# Designing a minibinder for spore germination protein XC

The target is spore germination protein XC from Anoxybacillus, or possibly one domain of it.

Target sequence: MLIYSKKEKPMLKMDGVCFLHRYNKQACIPRRQLDGLRWVTKGTERTPIYIQPNGKMIGTLVVRGPKASVSYEIKDGRPVFTVDVQATGSIIELLKNMPEKQIIEYATKTVKKEIEDLFQLGVKEGIDTLQLSNALYRQNVNDWPKYTTNGLVPLTKDTLGKINVKLSIDTYRKSKK

Starting binder sequence: MRFLVRYEVDGKEKEKALDFEEDGDIKEFEVDPNQVAVMRMEENEGGNIMFFFPIINIGPKKSVVKMKSVEEID

Computed backbone of the complex, before any changes:
């Protein structure tokens, strides 16, 4: 239990994450470099995507309960991973006309970029930021020891093959009203 | 499991030894008189660990806190 004054509102600020791969590598990464983690971490309840096609905010898409799954196939003796993200969002405010299809395209690119950036950081630091090694562990007991070293898959630019994003906007409520 | 947490407060290095027993454990410790770290461990089935480091302000002034490393120790 936190020990602090109840008369002051605590400011909870996520400072970062330290990744520790037993017998391998560790690195502590500040929050500003971890935007992609929200898409692949269990328990993300609500998260905003700010719609800023020209650097000027024109609206916010609030995504609820994103769900990610990881799959792989073996190519040239190495695992190549696919990350699938499924999410539903609601538009909170739209200051400028923008078709729903364009909003989905923008948000899809944002999600893909954030995950790709997080993966590339992992390659640079030698850490498994997307927990790809665990996908082997969970899915195939024979592949995990074959393709990992001390519990870690090879982390190169080719290890992540695809990021697929299926994003829908909840338009049912708008139609019903 | 026992971990040595290294961090900086306004550029000065500090250490804290903490025990985490299982996935989801939370440990709180003061990083300075005005700030508390609420450290949470997530361990996956393959044994890889993430340590989350939220910092809570409990007073009017705050130092710059940076997490530097976490190392398992016996």
């Amino acid at each position: 239990m936190l020990i602090y004054s109840k008369k002051e509102k605590p400011m909870l600020k996520m400072d970062g994450v330290c990744f520790l791969h037993r017998y391998n590598k560790q690195a502590c990464i500040p929050r500003r470099q971890l935007d992609g983690l929200r898409w692949v971490t269990k328990g993300t309840e609500r998260t905003p995507i700010y719609i800023q096609p020209n650097g000027k905010m024109i609206g916010t898409l609030v995504v609820r309960g994103p769900k990610a799954s990881v799959s792989y196939e073996i190519k040239d003796g190495r695992p190549v991973f696919t990350v699938d993200v499924q999410a539903t969002g609601s538009i909170i405010e739209l200051l400028k006309n923008m078709p729903e299809k364009q909003i989905i395209e923008y948000a899809t690119k944002t999600v893909k970029k954030e995950i790709e950036d997080l993966f590339q950081l992992g390659v640079k630091e030698g850490i498994d930021t997307l927990q790809l090694s665990n996908a082997l562990y969970r899915q195939n007991v024979n592949d995990w020891p074959k393709y990992t070293t001390n519990g870690l898959v090879p982390l190169t630019k080719d290890t992540l093959g695809k990021i697929n994003v299926k994003l829908s906007i909840d338009t049912y409520r708008k139609s019903k009203k | 499991m026992r971990f040595l947490v290294r961090y900086e407060v306004d550029g000065k290095e500090k250490e804290k030894a903490l025990d985490f027993e299982e996935d989801g454990d939370i440990k709180e410790f003061e990083v300075d008189p005005n700030q508390v770290a609420v450290m949470r461990m997530e361990e996956n089935e393959g044994g890889n660990i993430m340590f989350f480091f939220p910092i809570i302000n409990i007073g009017p002034k705050k130092s710059v806190v940076k997490m530097k490393s976490v190392e398992e120790i016996d």

All structures and effects here are computed predictions, not measurements.

## The binder's turn from strand 4 into strand 5

Q: Binder Asn44 ends strand 4, hydrogen bonding to target Gln131 and resting against Asn134. What does N44H do?

A: Predicted affinity is about level with the reference, meaning the best design so far, here the starting binder. His44 touches both target residues without the hydrogen bond, and the binder's neighbouring loop loses its bonds to Asn134. These bonds seem dispensable here, and Asn44 stays.

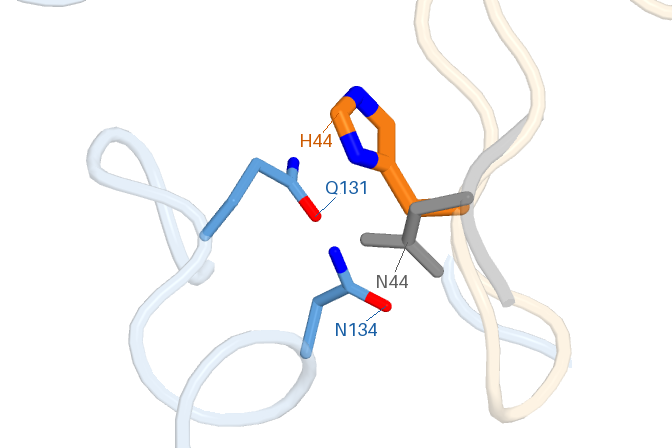
N44H beside target Gln131 and Asn134, with the old side chain gray, the new one orange and target residues blue. Only one of the repeated predictions is pictured each time, with dashes for its possible hydrogen bonds; the text goes by what most predictions agree on, which may be fewer bonds.

Q: Binder Ile49, in strand 5, pairs its backbone with target Leu20. How does I49P fare?

A: It scores far below the reference and is dropped. Pro49 keeps a backbone bond to Leu20 and leans against it, but binder Glu45 loses its hydrogen bond to target Asn134 and its salt bridge with Arg138. Proline's rigid ring suits strands poorly and may distort the adjoining loop.

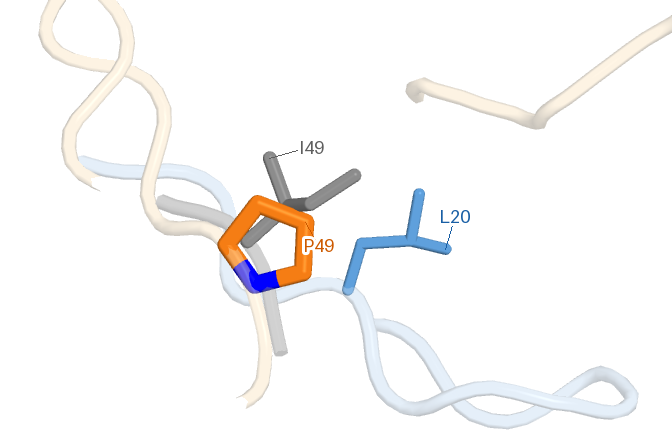
I49P beside target Leu20.

## Binder strands 5 and 6 along the target's sheet

Q: Binder Gly59, in a loop, grazes target Glu8, while Val65, in strand 6, grazes target Asp15. What follows from G59N+V65D?

A: Computed binding goes down, so neither substitution is kept. Neither new residue holds a steady target contact. The loop may need glycine's flexibility, or Asp65 may be repelled by target Asp15, but this variant cannot separate the two.

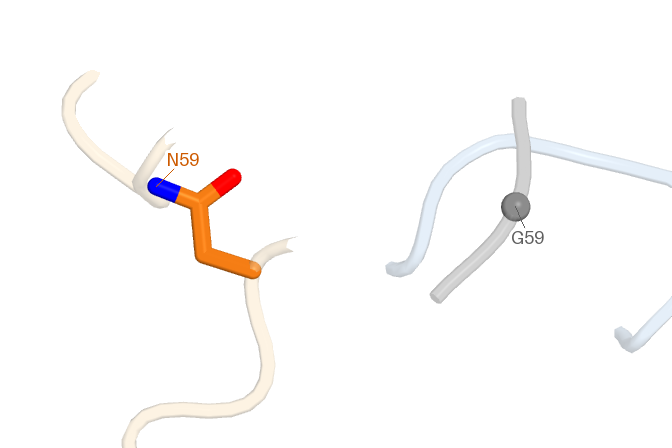
G59N, with the old binder overlaid on the new pose and no target residue near enough to draw.

Q: Binder Phe51 pairs its backbone with target Cys18, and Lys66 has no lasting target contact. What about F51M+K66A?

A: The predicted effect is neutral, and the reference stands. Met51 preserves the pairing, while Ala66 also stays clear of the target. Position 51 probably contributes mostly through its backbone.

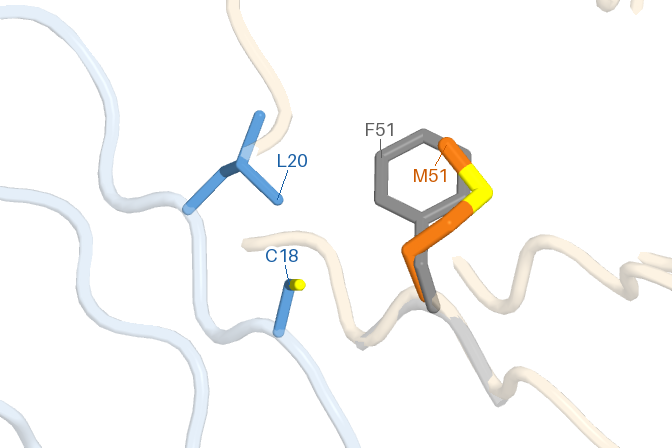
F51M with target Cys18 and Leu20.

Q: Binder Phe53 pairs its backbone with target Gly16 and lies against Cys18. What happens when F53Y adds a hydroxyl?

A: Predicted affinity is much higher, and this variant becomes the reference. Tyr53 pairs with both Asp15 and Gly16 and lies along the target from Asp15 to Cys18. Binder Ile55 trades its backbone bond with target Lys13 for one with Asp15. The hydroxyl has no evident partner, so the gain may come from the resettled strand.

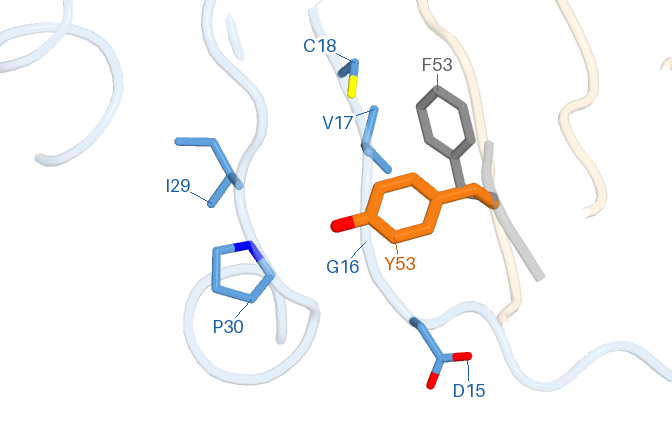
F53Y with target Asp15 to Cys18, Ile29 and Pro30.

Q: Binder Ile26, in strand 3, makes no steady target contact, and Pro54 only brushes target Lys13 and Asp15. How does I26T+P54R compare?

A: Computed binding goes up, and both substitutions join Tyr53 in the reference. Thr26 grazes target Lys6, Arg54 rests against Lys13, and binder Glu71 and Glu72 now reach target Asn24. Removing proline may relax the pairing strand, although neither substitution is tested alone.

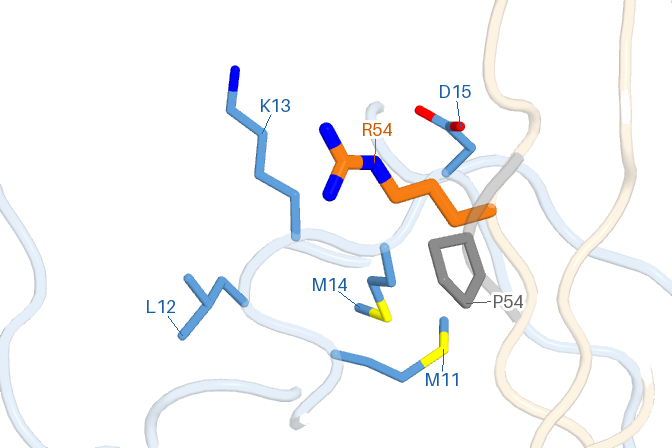
P54R beside target Met11 to Asp15.

Q: Binder Tyr53 lies along target Asp15 to Cys18. What is the effect of the smaller side chain in Y53N?

A: The variant scores about the same as the reference, which keeps Tyr53. Asn53 retains the backbone pairing with Asp15 and Gly16. Its packing shrinks to Gly16, but it adds a side-chain hydrogen bond to that residue's backbone. With the pairing intact, a ring appears optional.

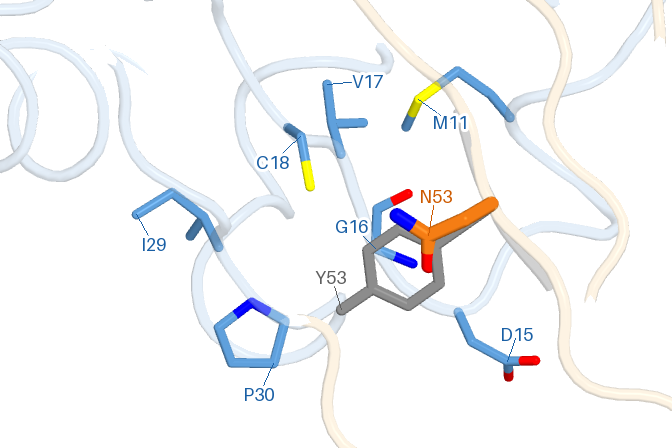
Y53N with target residues including Asp15 to Cys18.

Q: In binder strand 6, Ser69 skims target Gln26 and Cys28, and Glu71 touches Asn24. What comes of S69R+E71Q?

A: Computed binding holds steady, and neither substitution is adopted. Arg69 and Gln71 make the same contacts as their predecessors. Charge seems to matter little beside these uncharged target residues.

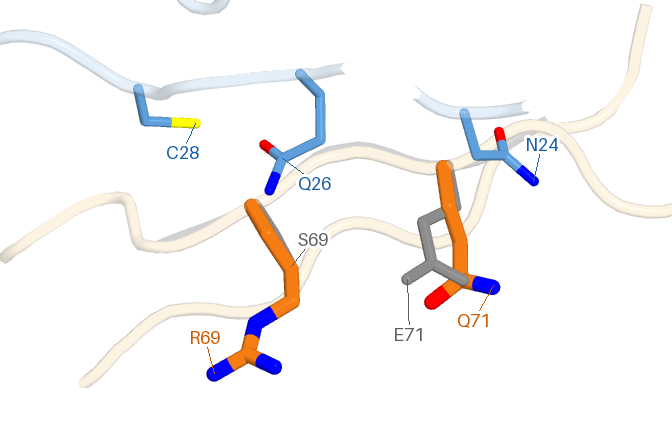
S69R+E71Q with target Asn24, Gln26 and Cys28.

Q: Binder Tyr53 still covers target Asp15 to Cys18. What does the reversal Y53F do?

A: Predicted affinity is essentially unchanged, and Tyr53 remains. Phe53 now reproduces tyrosine's packing and its pairing with both Asp15 and Gly16, so the hydroxyl looks unnecessary in this background. Thr26 and Arg54 may help hold that arrangement, but the contacts do not fully explain why F53Y gained so much earlier.

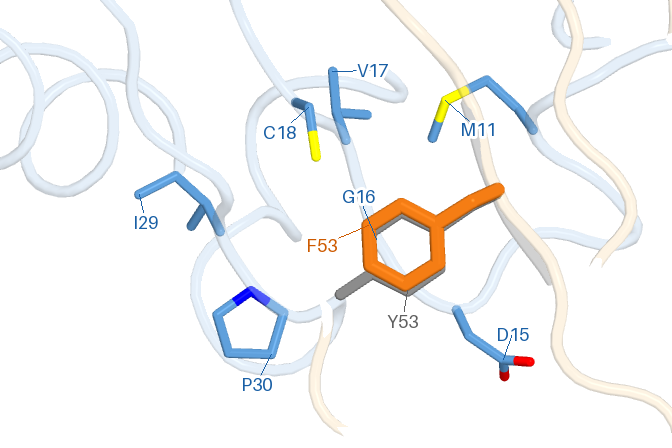
Y53F with target residues including Asp15 to Cys18.

## The helix-facing loop and the binder's strands

Q: Binder Glu45 sits in a loop against a target helix. It hydrogen bonds to Asn134, touches Tyr137 and Arg138, and forms a salt bridge with Arg138. How does E45F fare?

A: The predicted effect is negative, so Glu45 stays. Phe45 keeps the packing and a backbone bond to Asn134, but loses the salt bridge and the side-chain hydrogen bond. Binder Gly46 also lets go of Asn134. A nonpolar ring probably cannot replace a carboxylate at this polar patch.

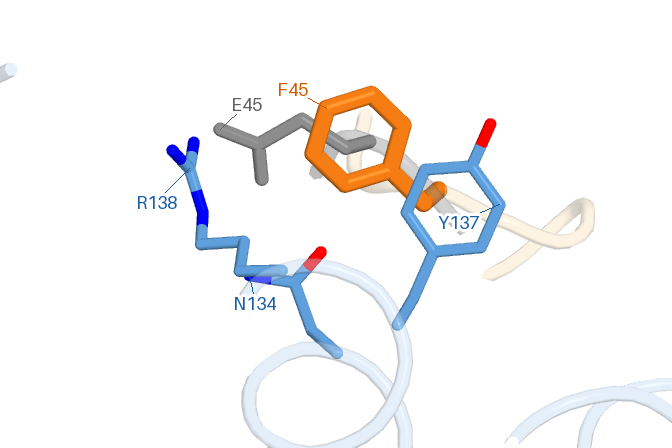
E45F with target Asn134, Tyr137 and Arg138.

Q: Binder Val70 touches target Cys18 and hydrogen bonds through its backbone to Gln26. What does V70I do?

A: It scores level with the reference and is not carried forward. Ile70 makes the same contacts. Both branched side chains suit a strand, and the extra carbon apparently adds little.

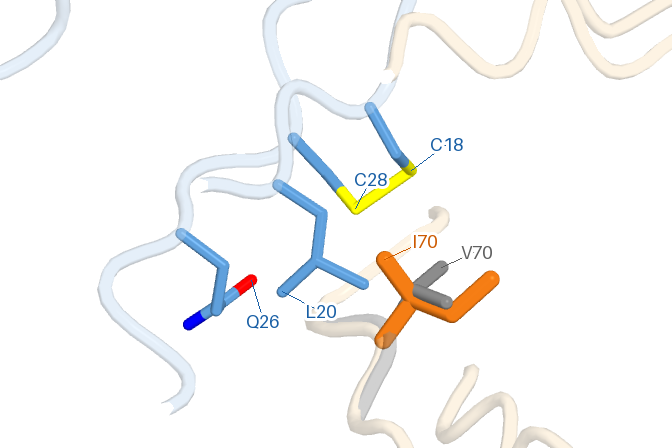
V70I with target Cys18, Leu20, Gln26 and Cys28.

Q: Binder Asn44 hydrogen bonds to target Gln131 and touches Asn134. What happens with the negative charge of N44D?

A: Computed binding hardly moves, and Asn44 is retained. Asp44 stays against Asn134 but gives up the bond to Gln131. As with histidine, that bond appears expendable.

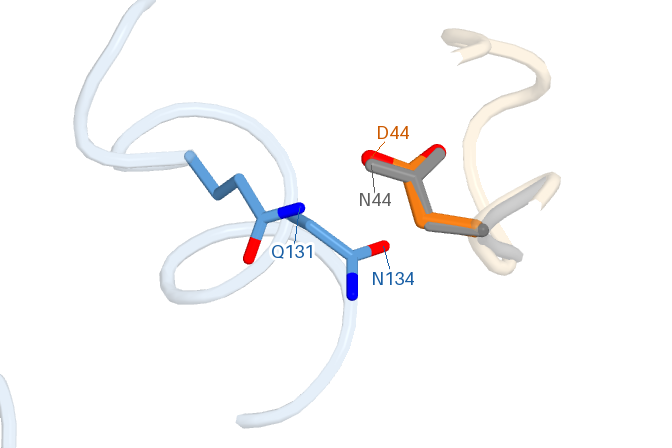
N44D with target Gln131 and Asn134.

Q: Binder Asn44 meets target Gln131 and Asn134, while Tyr53 runs along Asp15 to Cys18. What is the result of N44S+Y53F?

A: Predicted affinity is lower, and the reference is unchanged. Ser44 touches only Asn134, Phe53 keeps tyrosine's contacts, and binder Glu71 leaves target Asn24. Y53F alone is neutral, which points to serine or to the combination. The missing Gln131 bond is not a sufficient explanation, since His44 and Asp44 lack it too.

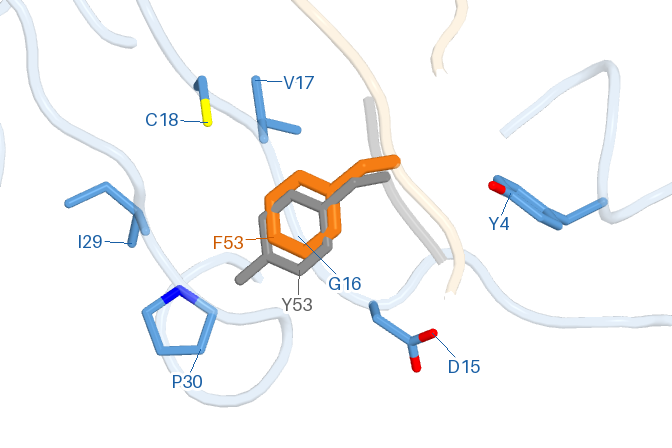
Y53F with target residues including Tyr4 and Asp15 to Cys18.

Q: Binder Arg54 rests against target Lys13, and Val64, in a loop, has no steady target contact. What does R54E+V64T do?

A: The predicted effect is negligible, so neither is kept. Glu54 touches Lys13 without forming a salt bridge, and Thr64 stays out of the interface. Either charge seems acceptable at position 54, consistent with the idea that losing proline matters more than gaining arginine.

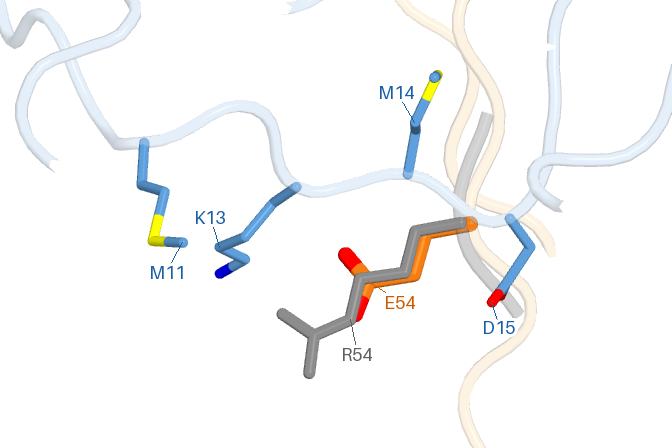
R54E with target Met11, Lys13, Met14 and Asp15.

Q: Binder Glu45 engages target Asn134, Tyr137 and Arg138, and the backbone of Glu72 bonds to target Asn24. How does E45L+E72R compare?

A: This variant scores below the reference and is set aside. Leu45 keeps Tyr137 and the backbone bond to Asn134, but loses Arg138 and the side-chain hydrogen bond. Arg72 moves to target Tyr23, and binder Arg6 comes close to the like-charged target Lys25. The resemblance to E45F suggests that losing the carboxylate contributes, though E72R may share the cost.

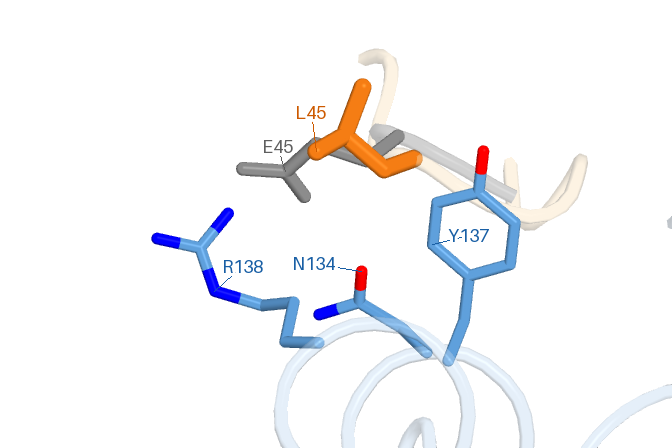
E45L with target Asn134, Tyr137 and Arg138.

## The whole interface

The best design carries I26T+F53Y+P54R, and its predicted affinity is far higher than that of the starting binder.

Final binder sequence: MRFLVRYEVDGKEKEKALDFEEDGDTKEFEVDPNQVAVMRMEENEGGNIMFFYRIINIGPKKSVVKMKSVEEID

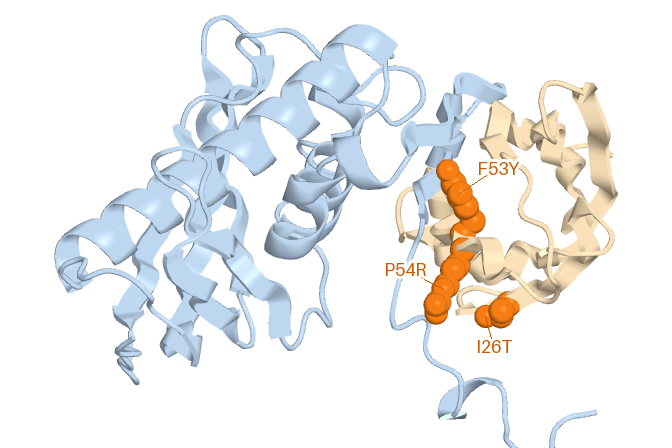
The final complex, with the target pale blue, the binder pale orange and side chains that differ from the start as orange spheres.

The predictions favor a binder that extends the target's sheet, with binder positions 49, 51 and 53 pairing along target Leu20, Cys18, Gly16 and Asp15. Backbone geometry seems to matter most here. Methionine is tolerated at 51, and tyrosine gives the large gain at 53, although phenylalanine or asparagine also serves once Thr26 and Arg54 are present. Position 54 accepts a long side chain of either charge. Hydrophobic binder Met50 and Phe52 lie against target Val17, though neither is varied, and valine or isoleucine at 70 suits target Cys18.

At the target helix, the predictions favor glutamate at binder position 45, facing Asn134 and Arg138, with asparagine, histidine or aspartate at 44. They argue against proline at 49 and possibly 54, against nonpolar side chains at 45, and against the pairs G59N+V65D and N44S+Y53F.